# Point mutants of a minibinder against a STAS/SEC14 domain-containing protein

The target was a STAS/SEC14 domain-containing protein from Bacteroidota.

Target sequence: MNYTITIEHELRIIRYTHSGLIKEADIGEVWKHLLAMKEFTQLNYNLFSDYRNGQLQIPVSFLQELIDFMRTIESIVKGKKQALVLDDPRNVAVSMLFEDKVNKEIGFNVKIFTTEASALRWLAI

Starting binder sequence: SEEEETKRKLRIVELLQGILTEVIEDNLKKLEKAKGDGELEEEIIKEIKLLEELIKKAPSVFFQ

Predicted starting complex, target first:
């Protein structure tokens, strides 16, 4: 399934939306895309990640691989924010595990929201 | 209505807590298989404790 990435310069955020079935390779592809964007790597834009119309199908074992990857880019992500917008309980469960580990181990500020409005308010802080 | 939305959120929180509990049960099976490997046992126990904390936090995700 396809994803979209758009830039909201006034808010200094990168808006990422992914619909349909989302697997490990899709997550990897999205991170490769983000790492090619100067707004993310150099200009300190934060991430708005919208999964409300997506279905995350990633095993818990992949989370360790993703966290290991996030360690290799700690200098880029440390101190940045990612708002995860999702409301399906399976997506929330996987995301809560990711949120806890990257906040504690890497200093990447990830937080889960069920509405776009609350996520945007948090990103504006 | 607000009452219907609150009931929907409570159902979702219960499902989320059920999913997290299933992951704990899987980790308990892994812990049985890790018997005798103290470092692996400690890692699995840490994961179970994390999952218990997330079960407690589950309502705050939906009632922010």
């Amino acid at each position: 399934m396809n994803y979209t990435i758009t830039i909201e310069h006034e808010l200094r955020i990168i808006r990422y939306t992914h619909s349909g079935l989302i697997k490990e390779a899709d997550i990897g592809e999205v991170w490769k895309h983000l790492l090619a964007m100067k707004e993310f790597t150099q200009l300190n834009y934060n991430l708005f990640s919208d999964y409300r119309n997506g279905q995350l199908q990633i095993p818990v074992s992949f989370l360790q691989e993703l966290i290991d990857f996030m360690r290799t880019i700690e200098s880029i992500v440390k101190g940045k924010k990612q708002a995860l917008v999702l409301d399906d309980p399976r997506n929330v469960a996987v995301s809560m595990l990711f949120e806890d580990k990257v906040n504690k181990e890497i200093g990447f500020n990830v937080k889960i929201f069920t509405t776009e409005a609350s996520a945007l308010r948090w990103l504006a802080i | 209505s607000e009452e219907e939305e609150t009931k929907r959120k409570l159902r979702i929180v219960e499902l989320l807590q059920g999913i997290l509990t299933e992951v704990i049960e899987d980790n308990l099976k892994k812990l049985e298989k890790a018997k005798g490997d103290g470092e692996l046992e400690e890692e699995i126990i840490k994961e179970i404790k994390l999952l218990e904390e997330l079960i407690k936090k589950a309502p705050s995700v939906f009632f922010q």

All structures and binding effects described here were predicted computationally, and none was measured in an experiment.

## 1. Ile12Met

Following Ile12Met, the target was predicted to be bound far better than by the starting design. The starting binder could not be placed reliably on the target, whereas in the mutant, Met12 of the first helix rested against target Pro89. The longer, more flexible methionine may have reached the proline ring more easily than β-branched isoleucine, although there were no dependable earlier contacts for comparison. This mutant became the working design.

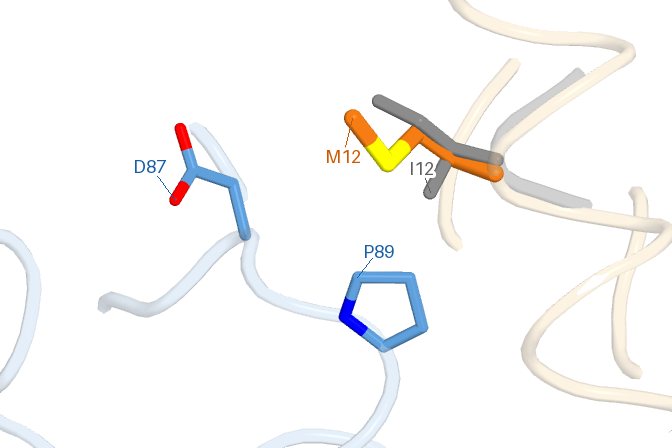
Ile12Met near target Asp87 and Pro89, with the old side chain in gray, the new one in orange and target residues in blue. Each close-up shows one of several predicted models, with close polar atoms joined by dashes; only those that persist from model to model count as bonds in the text.

## 2. Leu15Phe

Against the working design, Leu15Phe lost heavily on predicted binding. Leu15, in the binder's first helix, lay against target Pro89. Phenylalanine kept that contact and also reached target Arg90, but binder Ile19, Leu51 and Phe62 parted from target Ala93, Leu97 and Asp87, respectively. The larger ring probably altered how both helices sat on the target, at a cost that outweighed the local gain. Leu15 was retained.

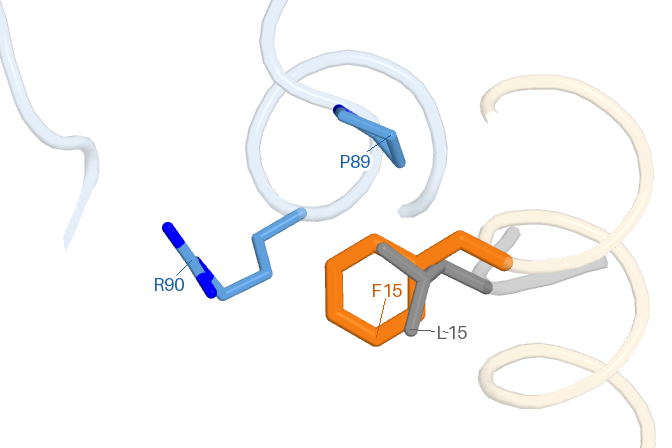
Leu15Phe with target Pro89 and Arg90.

## 3. Val61Asn

When the binder acquired Val61Asn, the modelled complex was far less stable. Val61, in the binder's second helix, had made nonpolar contact with target Val92 and Met96, and the mutant had no well-defined binding mode. Asparagine is close to valine in size, but its amide is costly to bury without hydrogen-bond partners, which these hydrophobic side chains were unlikely to supply. The mutation was discarded.

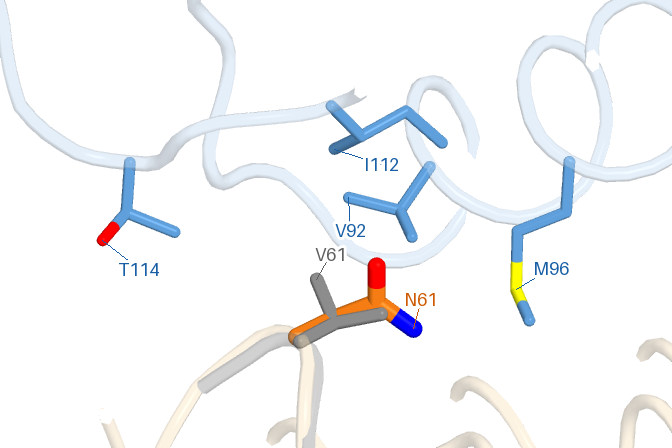
Val61Asn with target Val92, Met96, Ile112 and Thr114.

## 4. Leu16Phe

After Leu16Phe, the target was expected to be bound far worse than by the working design. Leu16 projected from the binder's first helix onto target Val92, Ala93 and Met96. With phenylalanine there, the binder's position became uncertain. Because both residues are hydrophobic, shape was the more likely cause: a rigid aromatic ring may not have fitted so close to the target helix. The working design was unchanged.

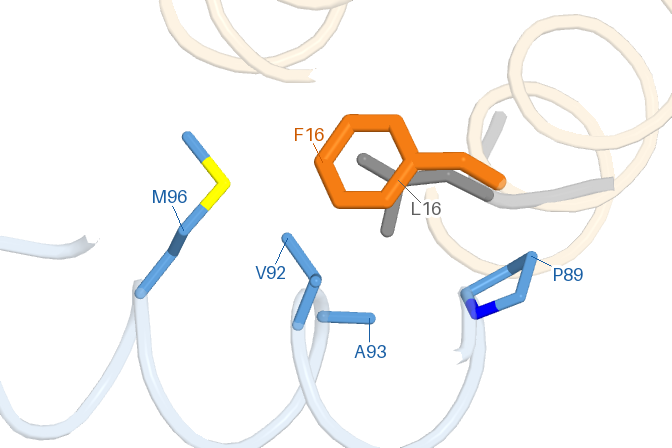
Leu16Phe with target Pro89, Val92, Ala93 and Met96.

## 5. Leu20Arg

Compared with the working design, Leu20Arg lost by a wide margin on computed binding. Leu20, in the binder's first helix, had been in contact with target Ala93, and no reliable arrangement of the complex emerged for the mutant. An alanine methyl group offers nothing to offset a buried charge, so the long, cationic arginine was probably a poor partner for this surface. Leucine was kept.

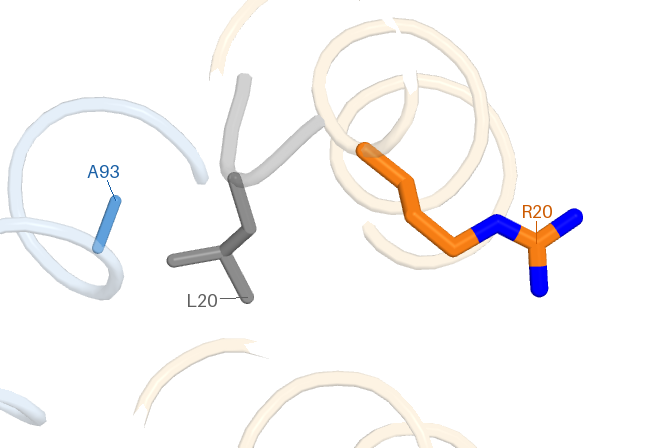
Leu20Arg, overlaid on the working design's pose, with target Ala93.

## 6. Glu47Tyr

With Glu47Tyr in the binder, the complex was predicted to be less stable. Glu47, in the binder's second helix, formed a salt bridge with target Lys101. Tyrosine gave this up and leaned on target Leu97 instead. Binder Leu51 lost its own contact with Leu97, and binder Ile19 and Leu20 lost theirs with target Ala93. The ring thus appeared to compete for a surface that was already occupied, while sacrificing a favorable charge pair. The mutation was not kept.

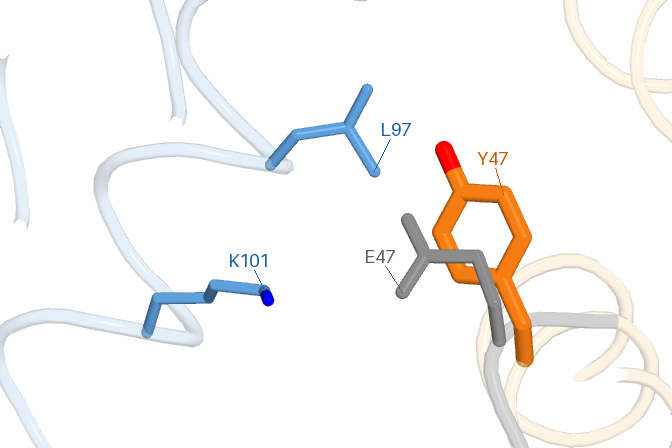
Glu47Tyr with target Leu97 and Lys101.

## 7. Val61Lys

Following Val61Lys, predicted binding of the target was far weaker than with the working design. Like valine, binder Lys61 touched target Val92 and Met96, and it added a contact with target Ile112 and a salt bridge with target Glu99. Binder Phe62 also reached target Val92. Farther away, however, binder Leu20 separated from target Ala93, and binder Leu51 and Leu54 from target Leu97. Accommodating the long, charged side chain may have shifted the binder away from hydrophobic contacts worth more than the new ion pair. Val61 was retained.

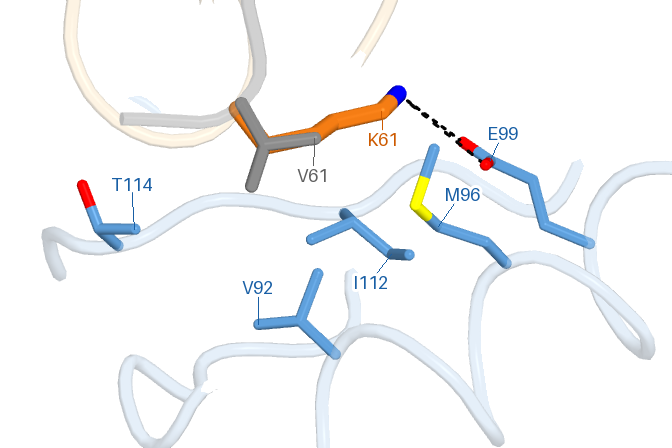
Val61Lys with target Val92, Met96, Glu99, Ile112 and Thr114.

## 8. Arg11Lys

Against the working design, Arg11Lys roughly tied on predicted binding. Neither side chain made a persistent contact with the target from this position in the binder's first helix. The exchange preserved both the positive charge and a residue well suited to a helix, which was consistent with its lack of effect. Arg11 stayed in place.

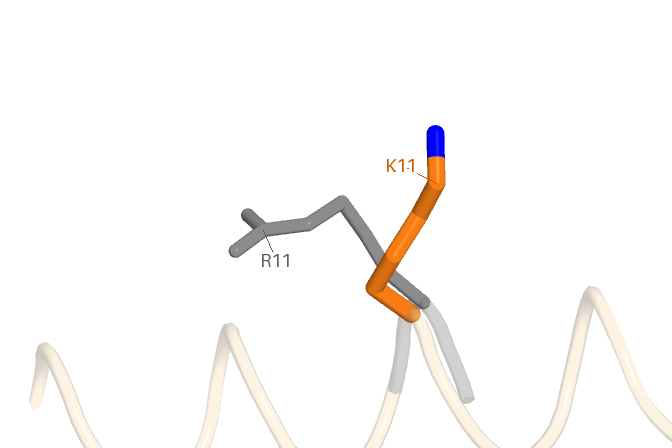
Arg11Lys, with no target residue near enough to be drawn.

## 9. Leu16Val

Once the binder acquired Leu16Val, the computed complex was more stable. Leucine had contacted target Val92, Ala93 and Met96. Valine kept the first two and exchanged Met96 for target Pro89, while binder Phe62 moved from target Asp87 to Val92. Together with the result for phenylalanine, this suggested that space at binder position 16 was limited and that a compact hydrophobic residue let the helices settle more favorably. The working design now carried Ile12Met/Leu16Val.

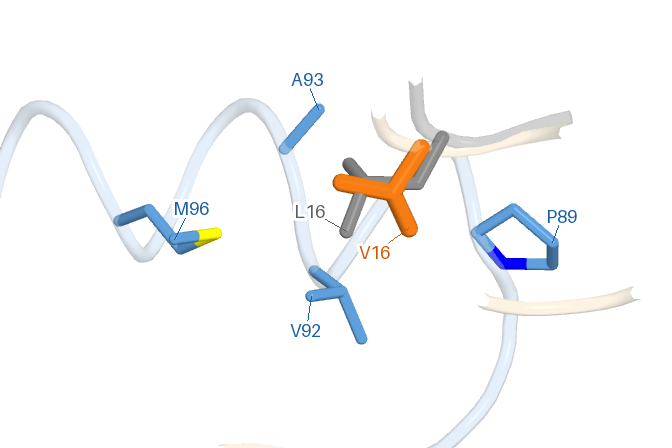
Leu16Val with target Pro89, Val92, Ala93 and Met96.

## 10. Gln64Met

After Gln64Met, the target was predicted to be bound less well than by the working design. Gln64, in the binder's C-terminal loop, formed a hydrogen bond to the backbone of target Ile112 and lay against Phe113 on the same strand. Methionine made no lasting contact with the target. It is similar in length to glutamine but lacks the amide, so the hydrogen bond probably helped to hold the terminus in place. The mutation was discarded.

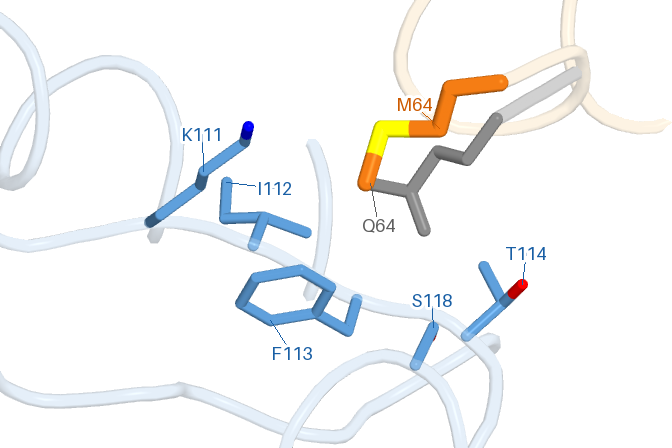
Gln64Met with target Lys111, Ile112, Phe113, Thr114 and Ser118.

## 11. Ala58Tyr

Relative to the working design, Ala58Tyr lost substantially on modelled binding. Ala58, in the binder's second helix, only grazed target Met96, yet the tyrosine mutant could not be positioned on the target with any certainty. The slight contact made by alanine did not necessarily indicate spare room, and a bulky phenol ring may have obstructed the approach of the helix. Ala58 was retained.

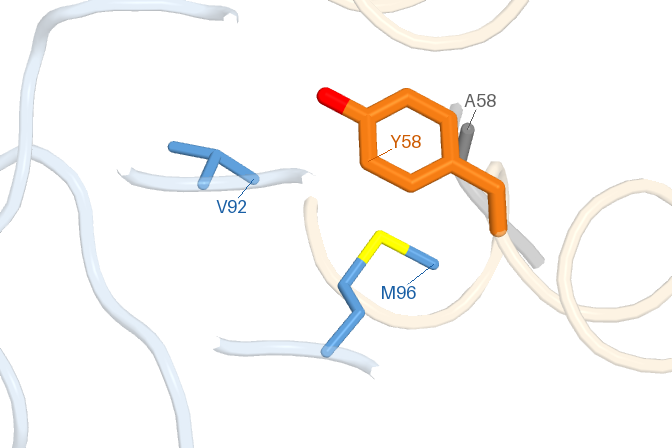
Ala58Tyr with target Val92 and Met96.

## 12. Ala58Asn

With Ala58Asn in the binder, the complex was expected to be far less stable. Where alanine had lightly touched target Met96, asparagine left the binder without a dependable binding mode, as tyrosine had done. Even a modest increase in size therefore seemed to be poorly tolerated. The polarity and low helix propensity of asparagine may have added to the penalty. The working design was unchanged.

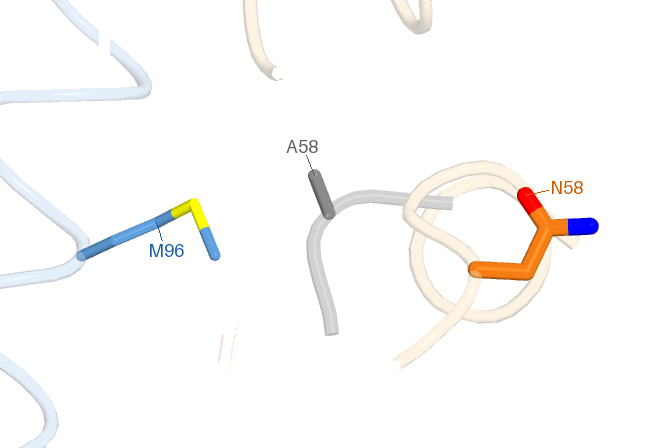
Ala58Asn, overlaid on the working design's pose, with target Met96.

## 13. Gln64Ile

Following Gln64Ile, computed binding of the target was weaker than with the working design. The hydrogen bond to the backbone of target Ile112 and the contact with target Phe113 both disappeared, and isoleucine found no stable partner in their place. As with methionine, a nonpolar side chain apparently could not tether the end of the binder to this strand. Glutamine was kept.

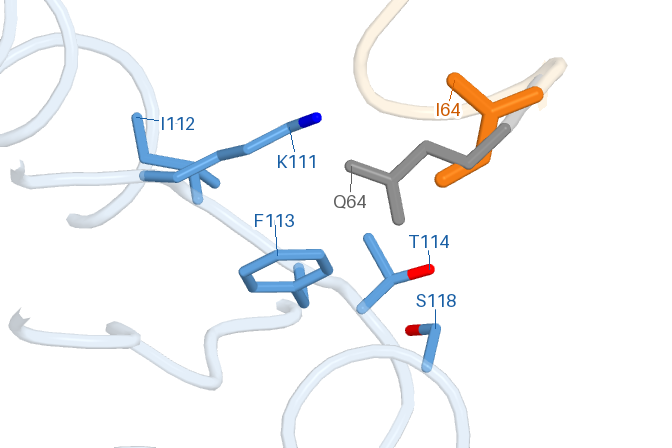
Gln64Ile with target Lys111, Ile112, Phe113, Thr114 and Ser118.

## 14. Lys57Glu

Against the working design, Lys57Glu lost on predicted binding. Lys57, in the binder's second helix, made marginal contact with target Met96 and Glu99, and glutamate kept only the contact with Met96. Opposite charges attract even without close packing, so the reversal probably removed a useful interaction with target Glu99 and may have introduced some repulsion. The mutation was not carried forward.

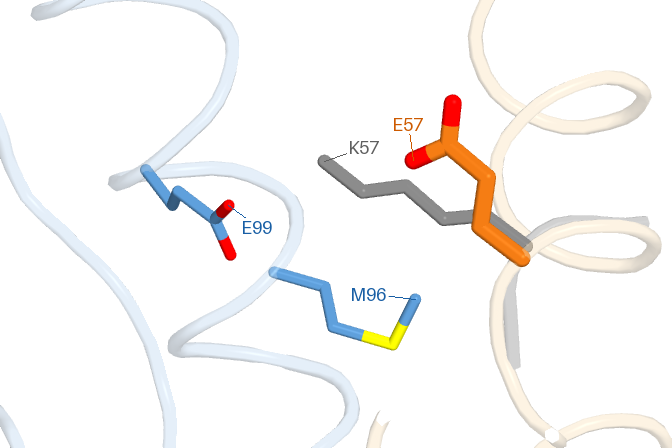
Lys57Glu with target Met96 and Glu99.

## 15. Lys57Val

When the binder acquired Lys57Val, the modelled complex was less stable. Valine still brushed target Met96 but, unlike lysine, did not reach target Glu99. Since a neutral replacement was also unfavorable, repulsion alone could not account for the results at this position. Loss of the long, positively charged side chain near Glu99 was the simplest shared explanation. Binder Lys57 was retained.

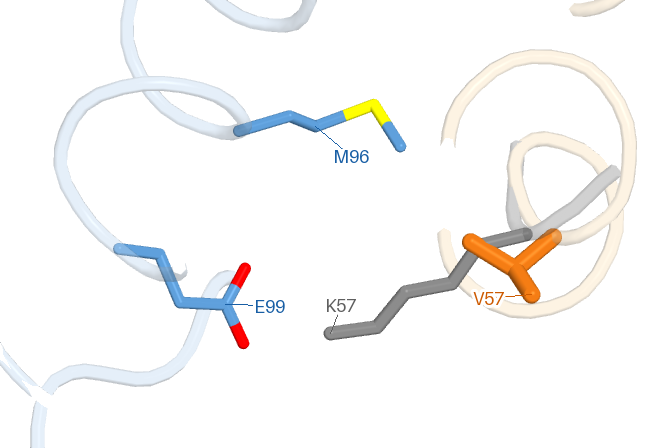
Lys57Val with target Met96 and Glu99.

## 16. Gln64Trp

After Gln64Trp, the target was expected to be bound worse than by the working design. Tryptophan rested against target Ser118 but reproduced neither the hydrogen bond to target Ile112 nor the contact with target Phe113. The methionine and isoleucine mutants had lost the same interactions, which suggested that glutamine's specific fit to the strand mattered more than added hydrophobic surface. The mutation was discarded.

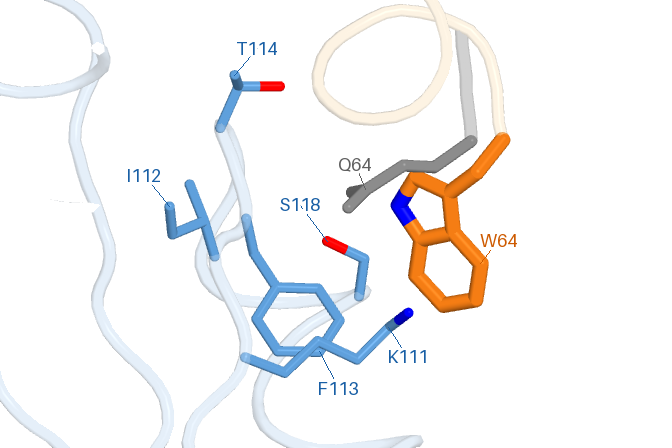
Gln64Trp with target Lys111, Ile112, Phe113, Thr114 and Ser118.

## 17. Glu52Lys

Compared with the working design, Glu52Lys came out about even on computed binding. Although position 52 adjoined the interface residue Leu51 in the binder's second helix, neither glutamate nor lysine engaged the target consistently. This charge reversal was probably tolerated because, unlike the one at position 57, it disturbed no contact with a charged target residue. Glu52 was kept.

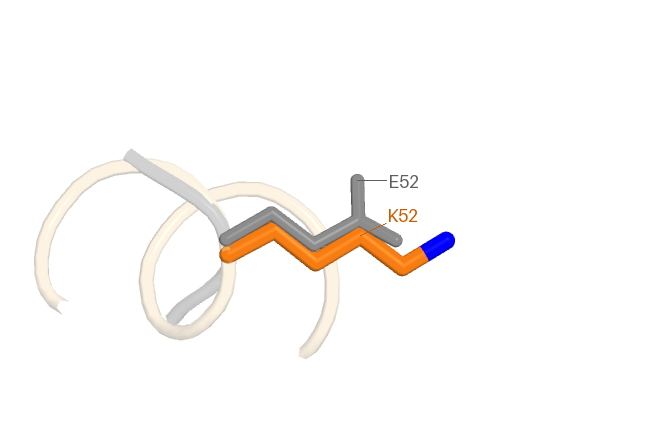
Glu52Lys, with no target residue near enough to be drawn.

## 18. Leu40Lys

With Leu40Lys in the binder, the complex was predicted to be about as stable as before. Leu40, in the binder's second helix, had no sustained contact with the target, and lysine gained none. Replacing a hydrophobic residue with a charged one seemed to matter little for binding at a site outside the interface. The mutation was not adopted.

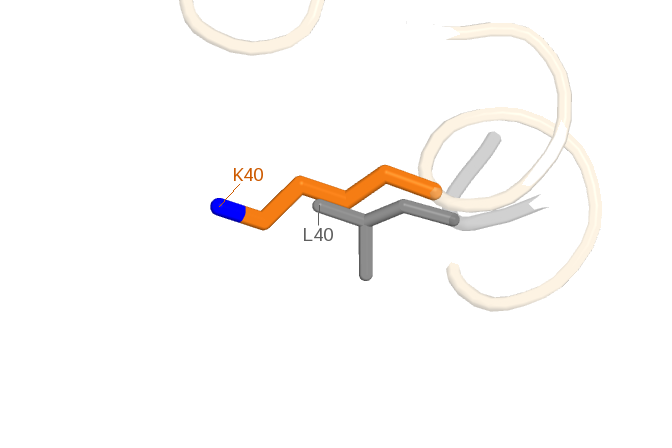
Leu40Lys, with no target residue close enough to be shown.

## 19. Val23Phe

Following Val23Phe, the target was predicted to be bound better than by the working design. Val23, in the binder's first helix, had made no persistent contact, whereas phenylalanine reached a hydrophobic patch formed by target Val60, Ala93, Val94 and Leu97. Binder Met12 also gained a contact with target Asp88, and binder Leu50 with target Leu97. The ring probably filled space that valine was too short to occupy. Binder Glu53 came close to the similarly charged target Asp100, but any repulsion appeared to be outweighed. The mutation was carried forward.

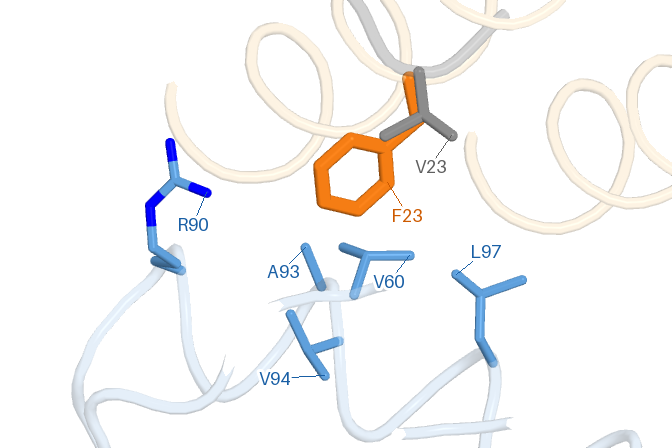
Val23Phe with target Val60, Arg90, Ala93, Val94 and Leu97.

## Final design and interface requirements

The best design overall was Ile12Met/Leu16Val/Val23Phe. It had a confidently modelled interface and was predicted to bind far better than the starting design.

Final binder sequence: SEEEETKRKLRMVELVQGILTEFIEDNLKKLEKAKGDGELEEEIIKEIKLLEELIKKAPSVFFQ

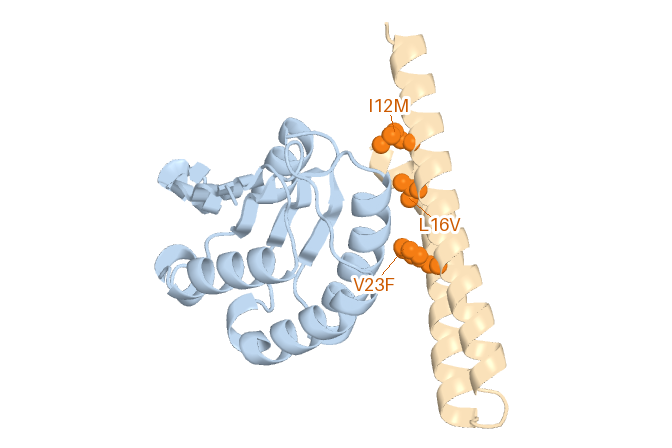
The final complex, with the target in pale blue, the binder in pale orange and the Ile12Met/Leu16Val/Val23Phe side chains as orange spheres.

The predictions favored a binder that covered the largely nonpolar helical surface from target Pro89 to Leu97 with hydrophobic side chains of well-matched size. On the binder's first helix, this meant flexible Met12 against target Asp88 and Pro89, compact Val16 against target Pro89, Val92 and Ala93, and aromatic Phe23 in the patch around target Val60 and Val94. Binder Leu15, Ile19 and Leu20 completed that face. On the second helix, Leu50, Leu51 and Leu54 gathered around target Leu97, Leu54 and Val61 met target Met96, and Phe62 lay against target Val92 and Thr114. Binder position 58 was best left as a small alanine.

Around this core, the predictions favored specific polar partners. In the final complex, binder Glu47 formed a salt bridge with target Lys101, and binder Lys57 formed one with target Glu99. Binder Gln64 lay against target Phe113 and made hydrogen bonds to target Ser118 and the backbone of target Ile112.

The predictions disfavored aromatic bulk at binder positions 15, 16 and 58, polar or charged replacements at 20, 58 and 61, and loss of the polar partners at 47, 57 and 64. Substitutions at 11, 40 and 52, outside the interface, made little difference. New contacts were not enough in themselves, and were best avoided when they came at the expense of hydrophobic packing around target Ala93 and Leu97.